The target is a TonB C-terminal domain-containing protein from Gammaproteobacteria: MRKLVSLSILSVFVMSCASLKPNETTQAFAEEPIRYIDLTADSKMDLIERYWVVIKSADPKYPVDAARRGLSGCVDFIVAIDSNGTLSGFKIKKSYPEGVFDKSAAAALNRWKWSASKDNIENTPVLTTTQLNFMVSNSKNKAETEKQCDFSHI
The binder is a nanobody, numbered straight along its chain, and it starts as: QVQLVESGGGLVQAGGSLRLSCAASGYTFSIYFMGWFRQAPGKEREGVAAMNTGNGQTLYADSVKGRFTISRDKGKNTVYLQMDSLKPEDTATYYCAASSWQGLYGPLDQWGQGTQVTVSS

Computed backbone of the complex, before any changes:
């Protein structure tokens, strides 16, 4: 629809207009250490929606070697969401197969963004969990993947 | 858990230099972020300098840029803070901190006991 040929003038600013604001949104360095509310316990996982909502999620690239081998799997993260709705850090809680999808999943997670929920007026930082899944249609390890990666989120 | 041990603090005249060291030991996980914080009596703790140990990126508080340099020993979990052109305003307890979280800043979950730096006028 709005496909204008404005790229022919200054291609540089089509990309740089989104401008990187790396340190404007991160706290860890300027002030007291951030205190996070820990929502990673199973009994607290439903509370994330009262604090943060995903507004940008990136699909991970499927590793070429895993695709050739017919491997499916998952990576479970513990994520820290800072007061600007950005990923301030993560830990890999579990991955299956071990090490196979870790880099691809982390690269995608680093591109995620959250927005504060309506009731999160103070932009409270939190720790929560998320799982990134990898599925191929001709999976060689489907049964084990379903066993190791709880897709139901119970 | 990780133990962080600071050393190198002391008394120095304004304009002088000190080098702080922070050695990490006892850890069974990777350390992805290490840095220095300081706190003067009656003031809030503030960040001074930090390093992402994965990609080598460094950060500095505006008040120390050009005077302080953070560095790391290859093959060791030790970071240094070279403090040059010291001012009385730099007087504080300096704490080493580390994060076991991947990411640029991550939650800081490891802290040292601190080392005193006193800059006399």

Both the structures and the changes in binding come from a computer model that judges predicted interfaces; nothing here is measured.

## L59F with G103K

What happens when L59, in the nanobody's second binding loop (CDR2), becomes phenylalanine, and G103, in the long third loop (CDR3), becomes lysine? The mutant is less likely to bind, by the model, so the starting design stays the reference. L59F trades one greasy side chain for a larger, aromatic one. G103K puts a long, positively charged chain where there was none. Neither the reference nor the mutant is placed on the target with any confidence, so no contact can explain the drop, and the pair cannot be split into a guilty and an innocent half.

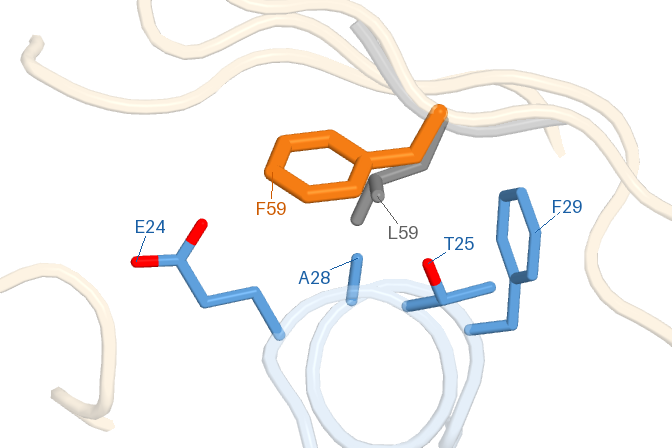
L59F, with the old binder laid onto the new pose: old side chain gray, new one orange, and target residues E24, T25, A28 and F29 blue. Only one of the repeated predictions is pictured each time, with dashes for its possible hydrogen bonds; the text counts only contacts that most of the models share.

## S100R

Position 100 sits early in CDR3 and carries a small, polar serine. How does a long, positively charged arginine do there? The predicted effect is negative, and the reference is unchanged. This is a single replacement, so the loss belongs to S100R alone. The cause is harder to name: the model gives no trustworthy placement for either version. Arginine is much bigger than serine and brings a full charge, and either property could be unwelcome, but the contacts do not settle it.

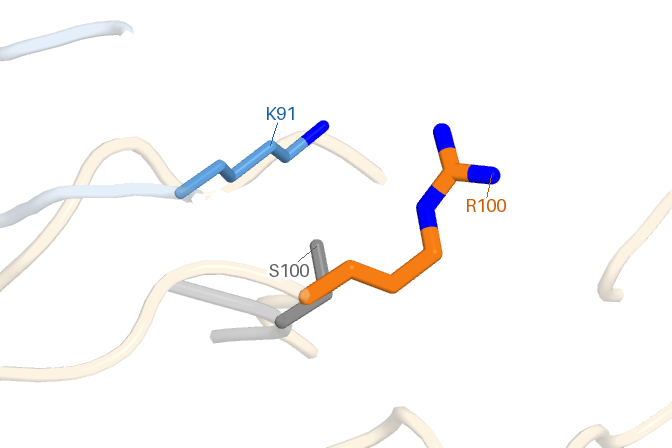
S100R, with target residue K91.

## G103S with D109I

Here G103 gains a small polar side chain, while D109, near the end of CDR3, swaps its negative charge for the greasy bulk of isoleucine. Does the loop gain from the exchange? Predicted affinity falls, and the starting design remains the reference. D109I is the more drastic chemical change, since it removes a charge altogether, but the two replacements arrive together and neither can be blamed by itself. With both poses still uncertain, the contacts offer no explanation.

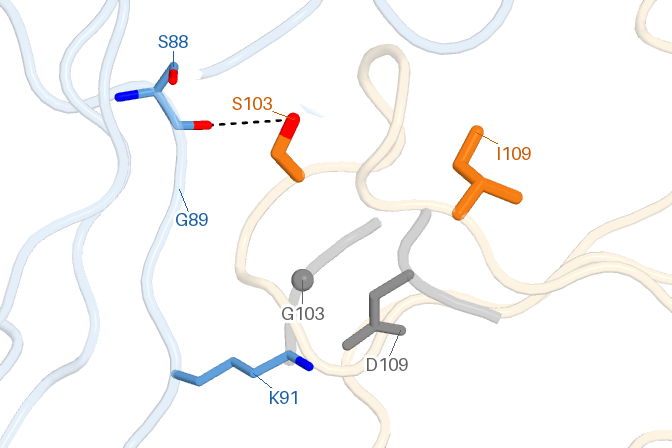
G103S and D109I, with target residues S88, G89 and K91.

## Q102F with Y105H

Suppose CDR3 gets an aromatic ring at position 102 in place of glutamine, and at 105 gives up tyrosine for the smaller, more polar histidine. Is that a good trade? By the model, this mutant is less likely to bind than the reference, which stays as it was. Q102F makes its position more hydrophobic, and Y105H makes its position less so. Which of the two matters is unknown, because they are tried together and no reliable pose shows what either side chain touches.

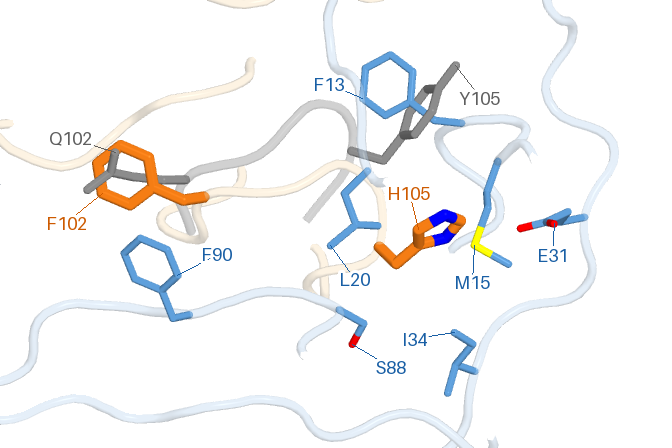
Y105H and Q102F, with the old binder laid onto the new pose, and target residues F13, M15, L20, E31, I34, S88 and F90.

## S100D with L108G

What if S100 takes a negative charge instead, and L108, further along CDR3, is cut back to glycine? This mutant is also predicted to bind less well, and it is not carried forward. L108G removes a whole hydrophobic side chain and leaves the backbone freer to move, which is a plausible cost. S100D changes the charge at the same time, though, so the cost cannot be assigned. Neither structure is confident enough to help.

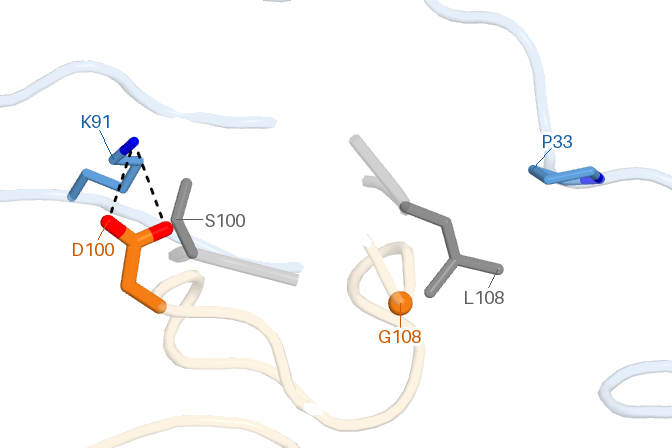
S100D and L108G, with target residues P33 and K91.

## G106S

Glycine has no side chain, so it fits where others may not. Can G106, in the middle of CDR3, accept a serine? The replacement is predicted to diminish binding, and the reference stays put. Serine is small, yet it is still larger and less flexible than glycine, so lost freedom or lost space may be the reason. That is only an inference, since the interface remains poorly defined in both versions.

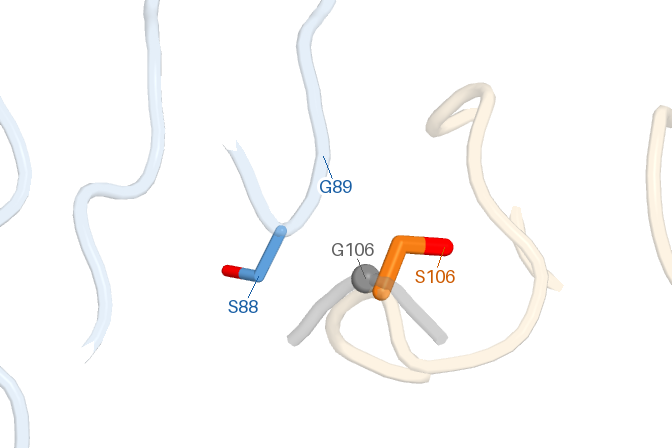
G106S, with target residues S88 and G89.

## Y105L

Position 105 comes up again, this time alone. What does leucine do in place of tyrosine? Predicted affinity rises, and this mutant becomes the new reference. The model can now place the binder with confidence, and L105 rests against the target's F29. Leucine is hydrophobic and lacks tyrosine's polar hydroxyl, so it probably suits this greasy neighbor better. No contact can be listed for the old Y105, because its pose was never certain.

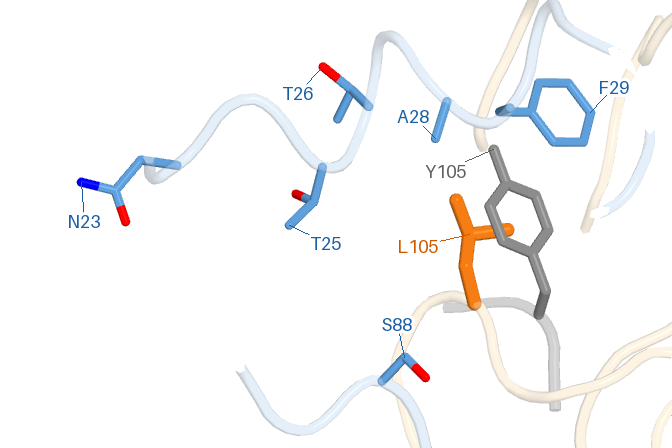
Y105L, with target residues N23, T25, T26, A28, F29 and S88.

## Q102W with D109S

With a defined interface to work from, what follows if Q102 becomes a bulky tryptophan and D109 becomes an uncharged serine? The predicted effect is strongly negative, and the Y105L design remains the reference. In that reference, Q102 lies against the target's F90 and shares a backbone-to-backbone hydrogen bond with it, while D109 forms a salt bridge with the target's K91. In the mutant the confident placement is gone. Serine has no charge to offer a lysine, which may be part of the damage, but tryptophan's bulk arrives in the same step and the two effects cannot be separated.

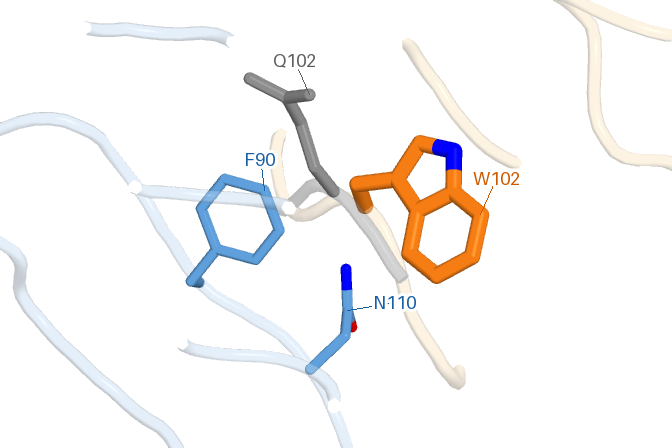
Q102W, with the variant laid onto the earlier design's pose, and target residues F90 and N110.

## N55D

N55 is in CDR2. Does giving it a negative charge, with almost no change in size, alter anything? Predicted affinity barely moves, and the reference is kept. Neither N55 nor D55 holds a steady contact with the target, so a small change here has little to act on. The replacement looks tolerated rather than useful.

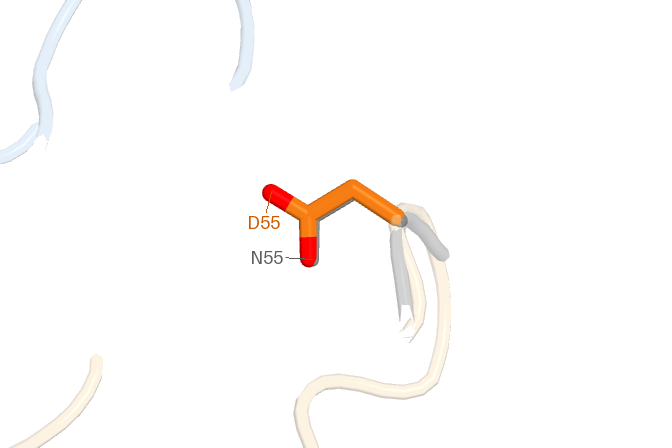
N55D, with the old binder laid onto the new pose; no target residue is close enough to be drawn.

## W101F

W101, in CDR3, is the largest side chain a protein can have. Is a smaller aromatic, phenylalanine, enough in its place? By the model the two are about equally likely to bind, so the reference does not change. W101 nestles among the target's I78, V79, A80, G89, F90, K91 and L127. F101 keeps most of that company but gives up V79 and A80, while the binder's P107 gains contact with L127. Phenylalanine is still aromatic and hydrophobic, which probably explains why the smaller ring costs so little.

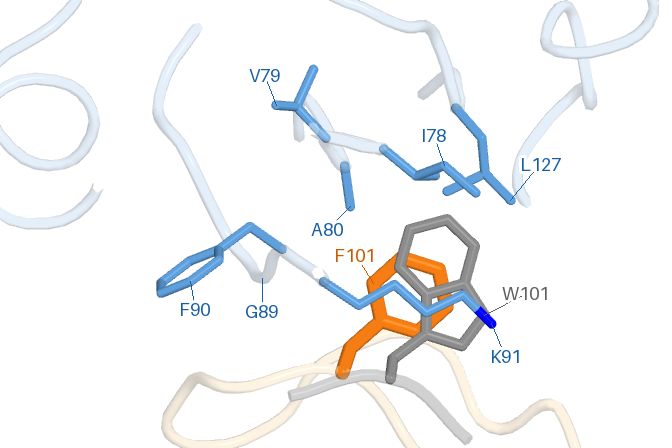
W101F, with target residues I78, V79, A80, G89, F90, K91 and L127.

## N52D, Q57T and W101F

The same W101F now comes with two CDR2 replacements, N52D and Q57T. Does the company make a difference? It appears to: this triple mutant is more likely to bind, by the model, and becomes the reference. F101 makes the same contacts as when it was tried alone, when it brought no clear change. The gain therefore seems to need at least one of the CDR2 replacements, but neither is tested separately. Positions 52 and 57 have no steady contact with the target before or after, so the contacts leave the improvement unexplained.

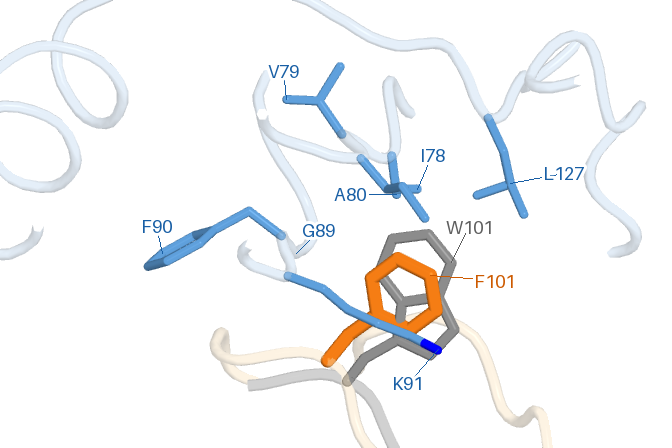
W101F as part of the triple mutant, with target residues I78, V79, A80, G89, F90, K91 and L127.

## T58V with F101L

Could position 101 manage with a hydrophobic side chain that has no ring, while T58 in CDR2 exchanges its hydroxyl for valine's methyl group? Predicted affinity falls sharply, and the triple mutant stays as the reference. There, F101 lies against I78, G89, F90, K91 and L127 of the target, while T58 touches nothing steadily. The mutant loses its confident pose altogether. Losing the aromatic ring in so crowded a spot is a reasonable suspect, though T58V is changed too and is not cleared.

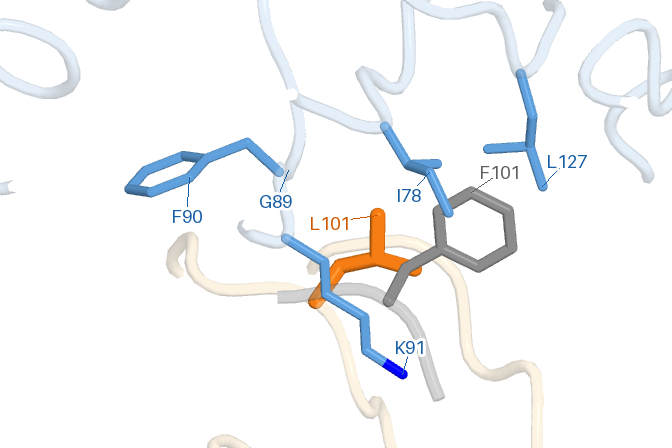
F101L, with target residues I78, G89, F90, K91 and L127.

## T58S

What does T58 do when it is changed alone, to serine, which keeps the hydroxyl but loses a methyl group? Almost nothing: the predicted change is too small to matter, and the reference holds. Neither side chain has a lasting contact with the target, which fits the flat result. It shows that position 58 tolerates this mild replacement, but not that it would tolerate valine.

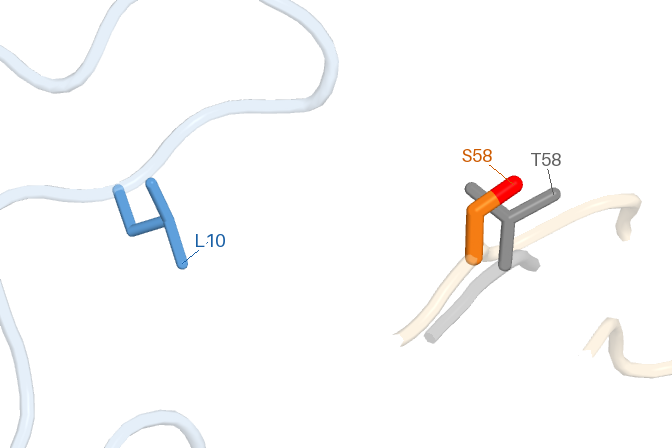
T58S, with target residue L10.

## D109E

Glutamate carries the same negative charge as aspartate on a side chain one carbon longer. Does the extra length matter at position 109? The replacement is predicted to boost binding by a large margin, and the mutant becomes the reference. The salt bridge with the target's K91 is there both before and after, so the charge pairing itself is not new. What changes is the surroundings. L59 now touches T26, the backbone of L105 hydrogen-bonds to Y36, and G106 shares a backbone-to-backbone hydrogen bond with S88. In exchange, F101 loses G89 and P107 loses A80. The longer acid may let the loop settle better while keeping its hold on the lysine.

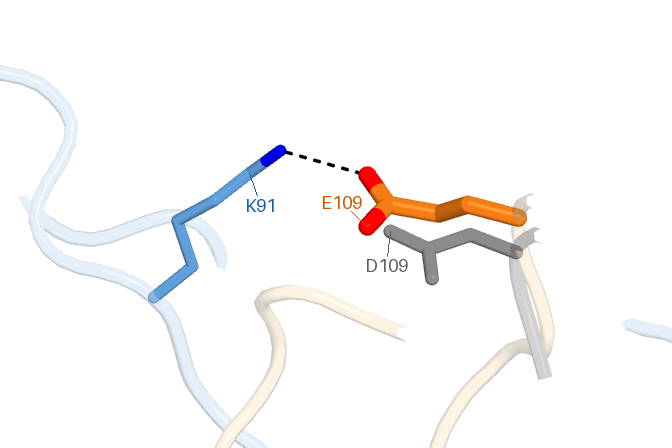
D109E, with target residue K91.

## S100D

In the current reference, S100 hydrogen-bonds to the target's K91. Would a negative charge, offered to that same lysine, do better? Predicted binding weakens, and serine stays. D100 does form a salt bridge with K91 and lies against it, so the expected contact appears and yet the result is poorer. E109 already pairs with this lysine, and a second acid close by may add more repulsion than attraction. A new salt bridge is not automatically a gain.

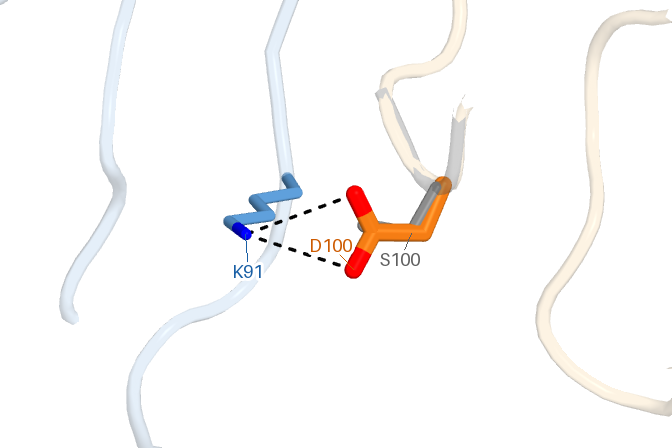
S100D, with target residue K91.

## S100I with L108F

What if position 100 turns greasy, with isoleucine, and L108 grows into phenylalanine? This mutant is far less likely to bind, by the model, and the reference is untouched. Before the change, S100 hydrogen-bonds to K91 and L108 lies against P33 of the target. Afterwards no confident pose survives. Isoleucine's side chain cannot form a hydrogen bond, and phenylalanine is bulkier than leucine; either could contribute, and the pairing hides which one does.

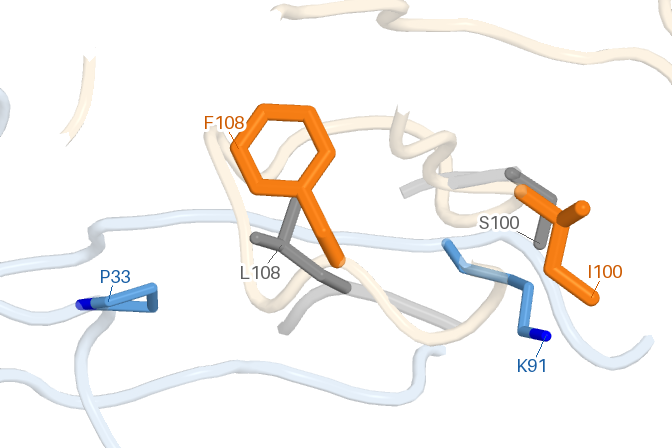
S100I and L108F, with the variant laid onto the earlier design's pose, and target residues P33 and K91.

## F29D with L104Y

The binder has an F29 of its own, in its first loop (CDR1). What if that residue becomes aspartate while L104, in CDR3, becomes tyrosine? The predicted effect is positive, and the double mutant becomes the reference. The binder's position 29 has no steady contact with the target in either version. At 104, leucine only grazes the target's F29 and S88, and tyrosine adds an equally light touch on T25. Such small changes hardly account for the gain, and the two replacements cannot be credited separately.

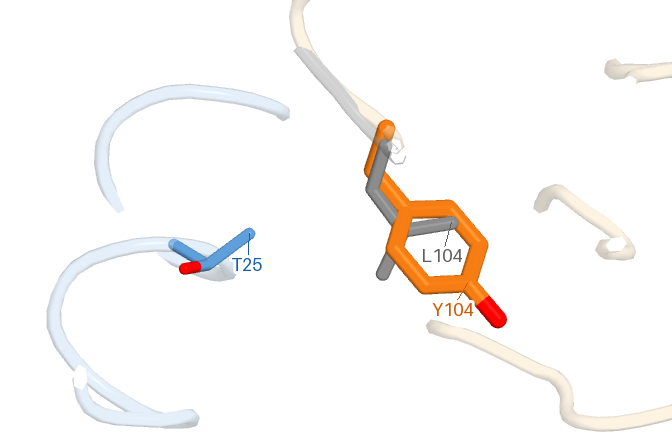
L104Y, with target residue T25.

## F101L with L105I

Both positions here are hydrophobic already. Do leucine at 101 and isoleucine at 105 serve as well as phenylalanine and leucine? They do not: predicted affinity drops steeply, and the reference stands. F101 had been resting on I78, F90, K91 and L127, and L105 on T25, A28 and F29, with its backbone hydrogen-bonded to Y36. The mutant has no confident pose. Greasiness alone seems not to be enough, and side-chain shape probably matters too, although the pair does not show which position is the stricter.

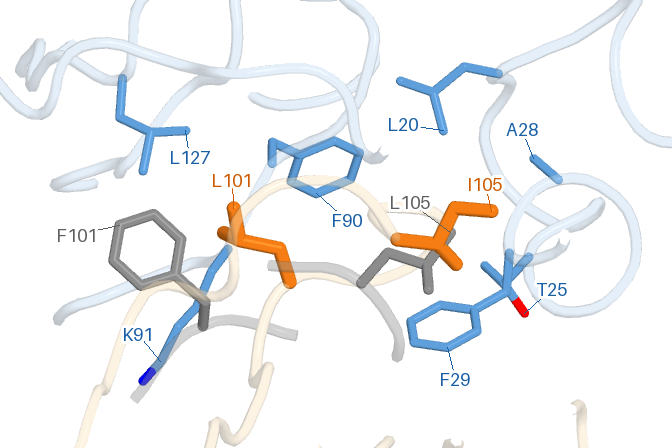
L105I and F101L, with target residues L20, T25, A28, F29, F90, K91 and L127.

## The best design

The best design overall is the F29D and L104Y mutant, which also carries Y105L, N52D, Q57T, W101F and D109E. The model expects it to bind far better than the starting nanobody, and its interface is now predicted with confidence.

The final nanobody reads: QVQLVESGGGLVQAGGSLRLSCAASGYTDSIYFMGWFRQAPGKEREGVAAMDTGNGTTLYADSVKGRFTISRDKGKNTVYLQMDSLKPEDTATYYCAASSFQGYLGPLEQWGQGTQVTVSS

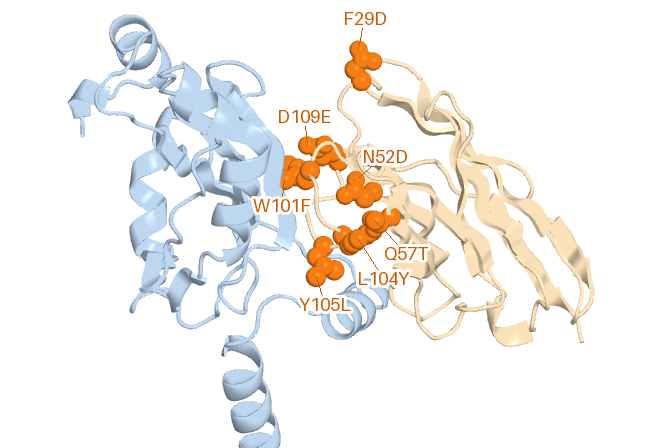
The whole final complex, with the target pale blue, the binder pale orange, and the side chains that differ from the start shown as orange spheres.

## What this target wants from a binder

The predictions favor a binder that leads with CDR3. Position 101 needs an aromatic side chain to sit among I78, F90, K91 and L127 of the target. Tryptophan and phenylalanine do about equally well, while leucine appears only in mutants that fail badly, each time with a partner. Position 105 favors leucine against T25, A28 and F29. Tyrosine is predicted to be worse there, and histidine and isoleucine also lose, though only in pairs.

K91 wants one well-placed acid. Glutamate at 109 is predicted to be much better than aspartate, and the uncharged choices tried there lose in company with other changes. Position 100 is best left as a small, polar serine: arginine and aspartate each do worse alone, and isoleucine does worse in a pair. Adding a second acid beside the first is a habit to avoid.

Between these anchors, the loop backbone matters. G106 pairs with S88, and serine in its place is predicted to hurt. Q102 pairs with F90, and bulky aromatics there lose, though never tested alone. L108 rests on P33, and both glycine and phenylalanine lose in pairs. G103 is best kept for now, since both of its replacements come in losing pairs.

Around the edge, L59 touches T26 and F29, and the framework residues F37 and W111 add hydrophobic contact with P33. E44 sits close to the target's E32, a like-charge pairing that no mutant tests. In CDR2, N55D and T58S change little. The gains that come with N52D and Q57T, and with F29D and L104Y, are worth keeping as groups, but their causes remain open.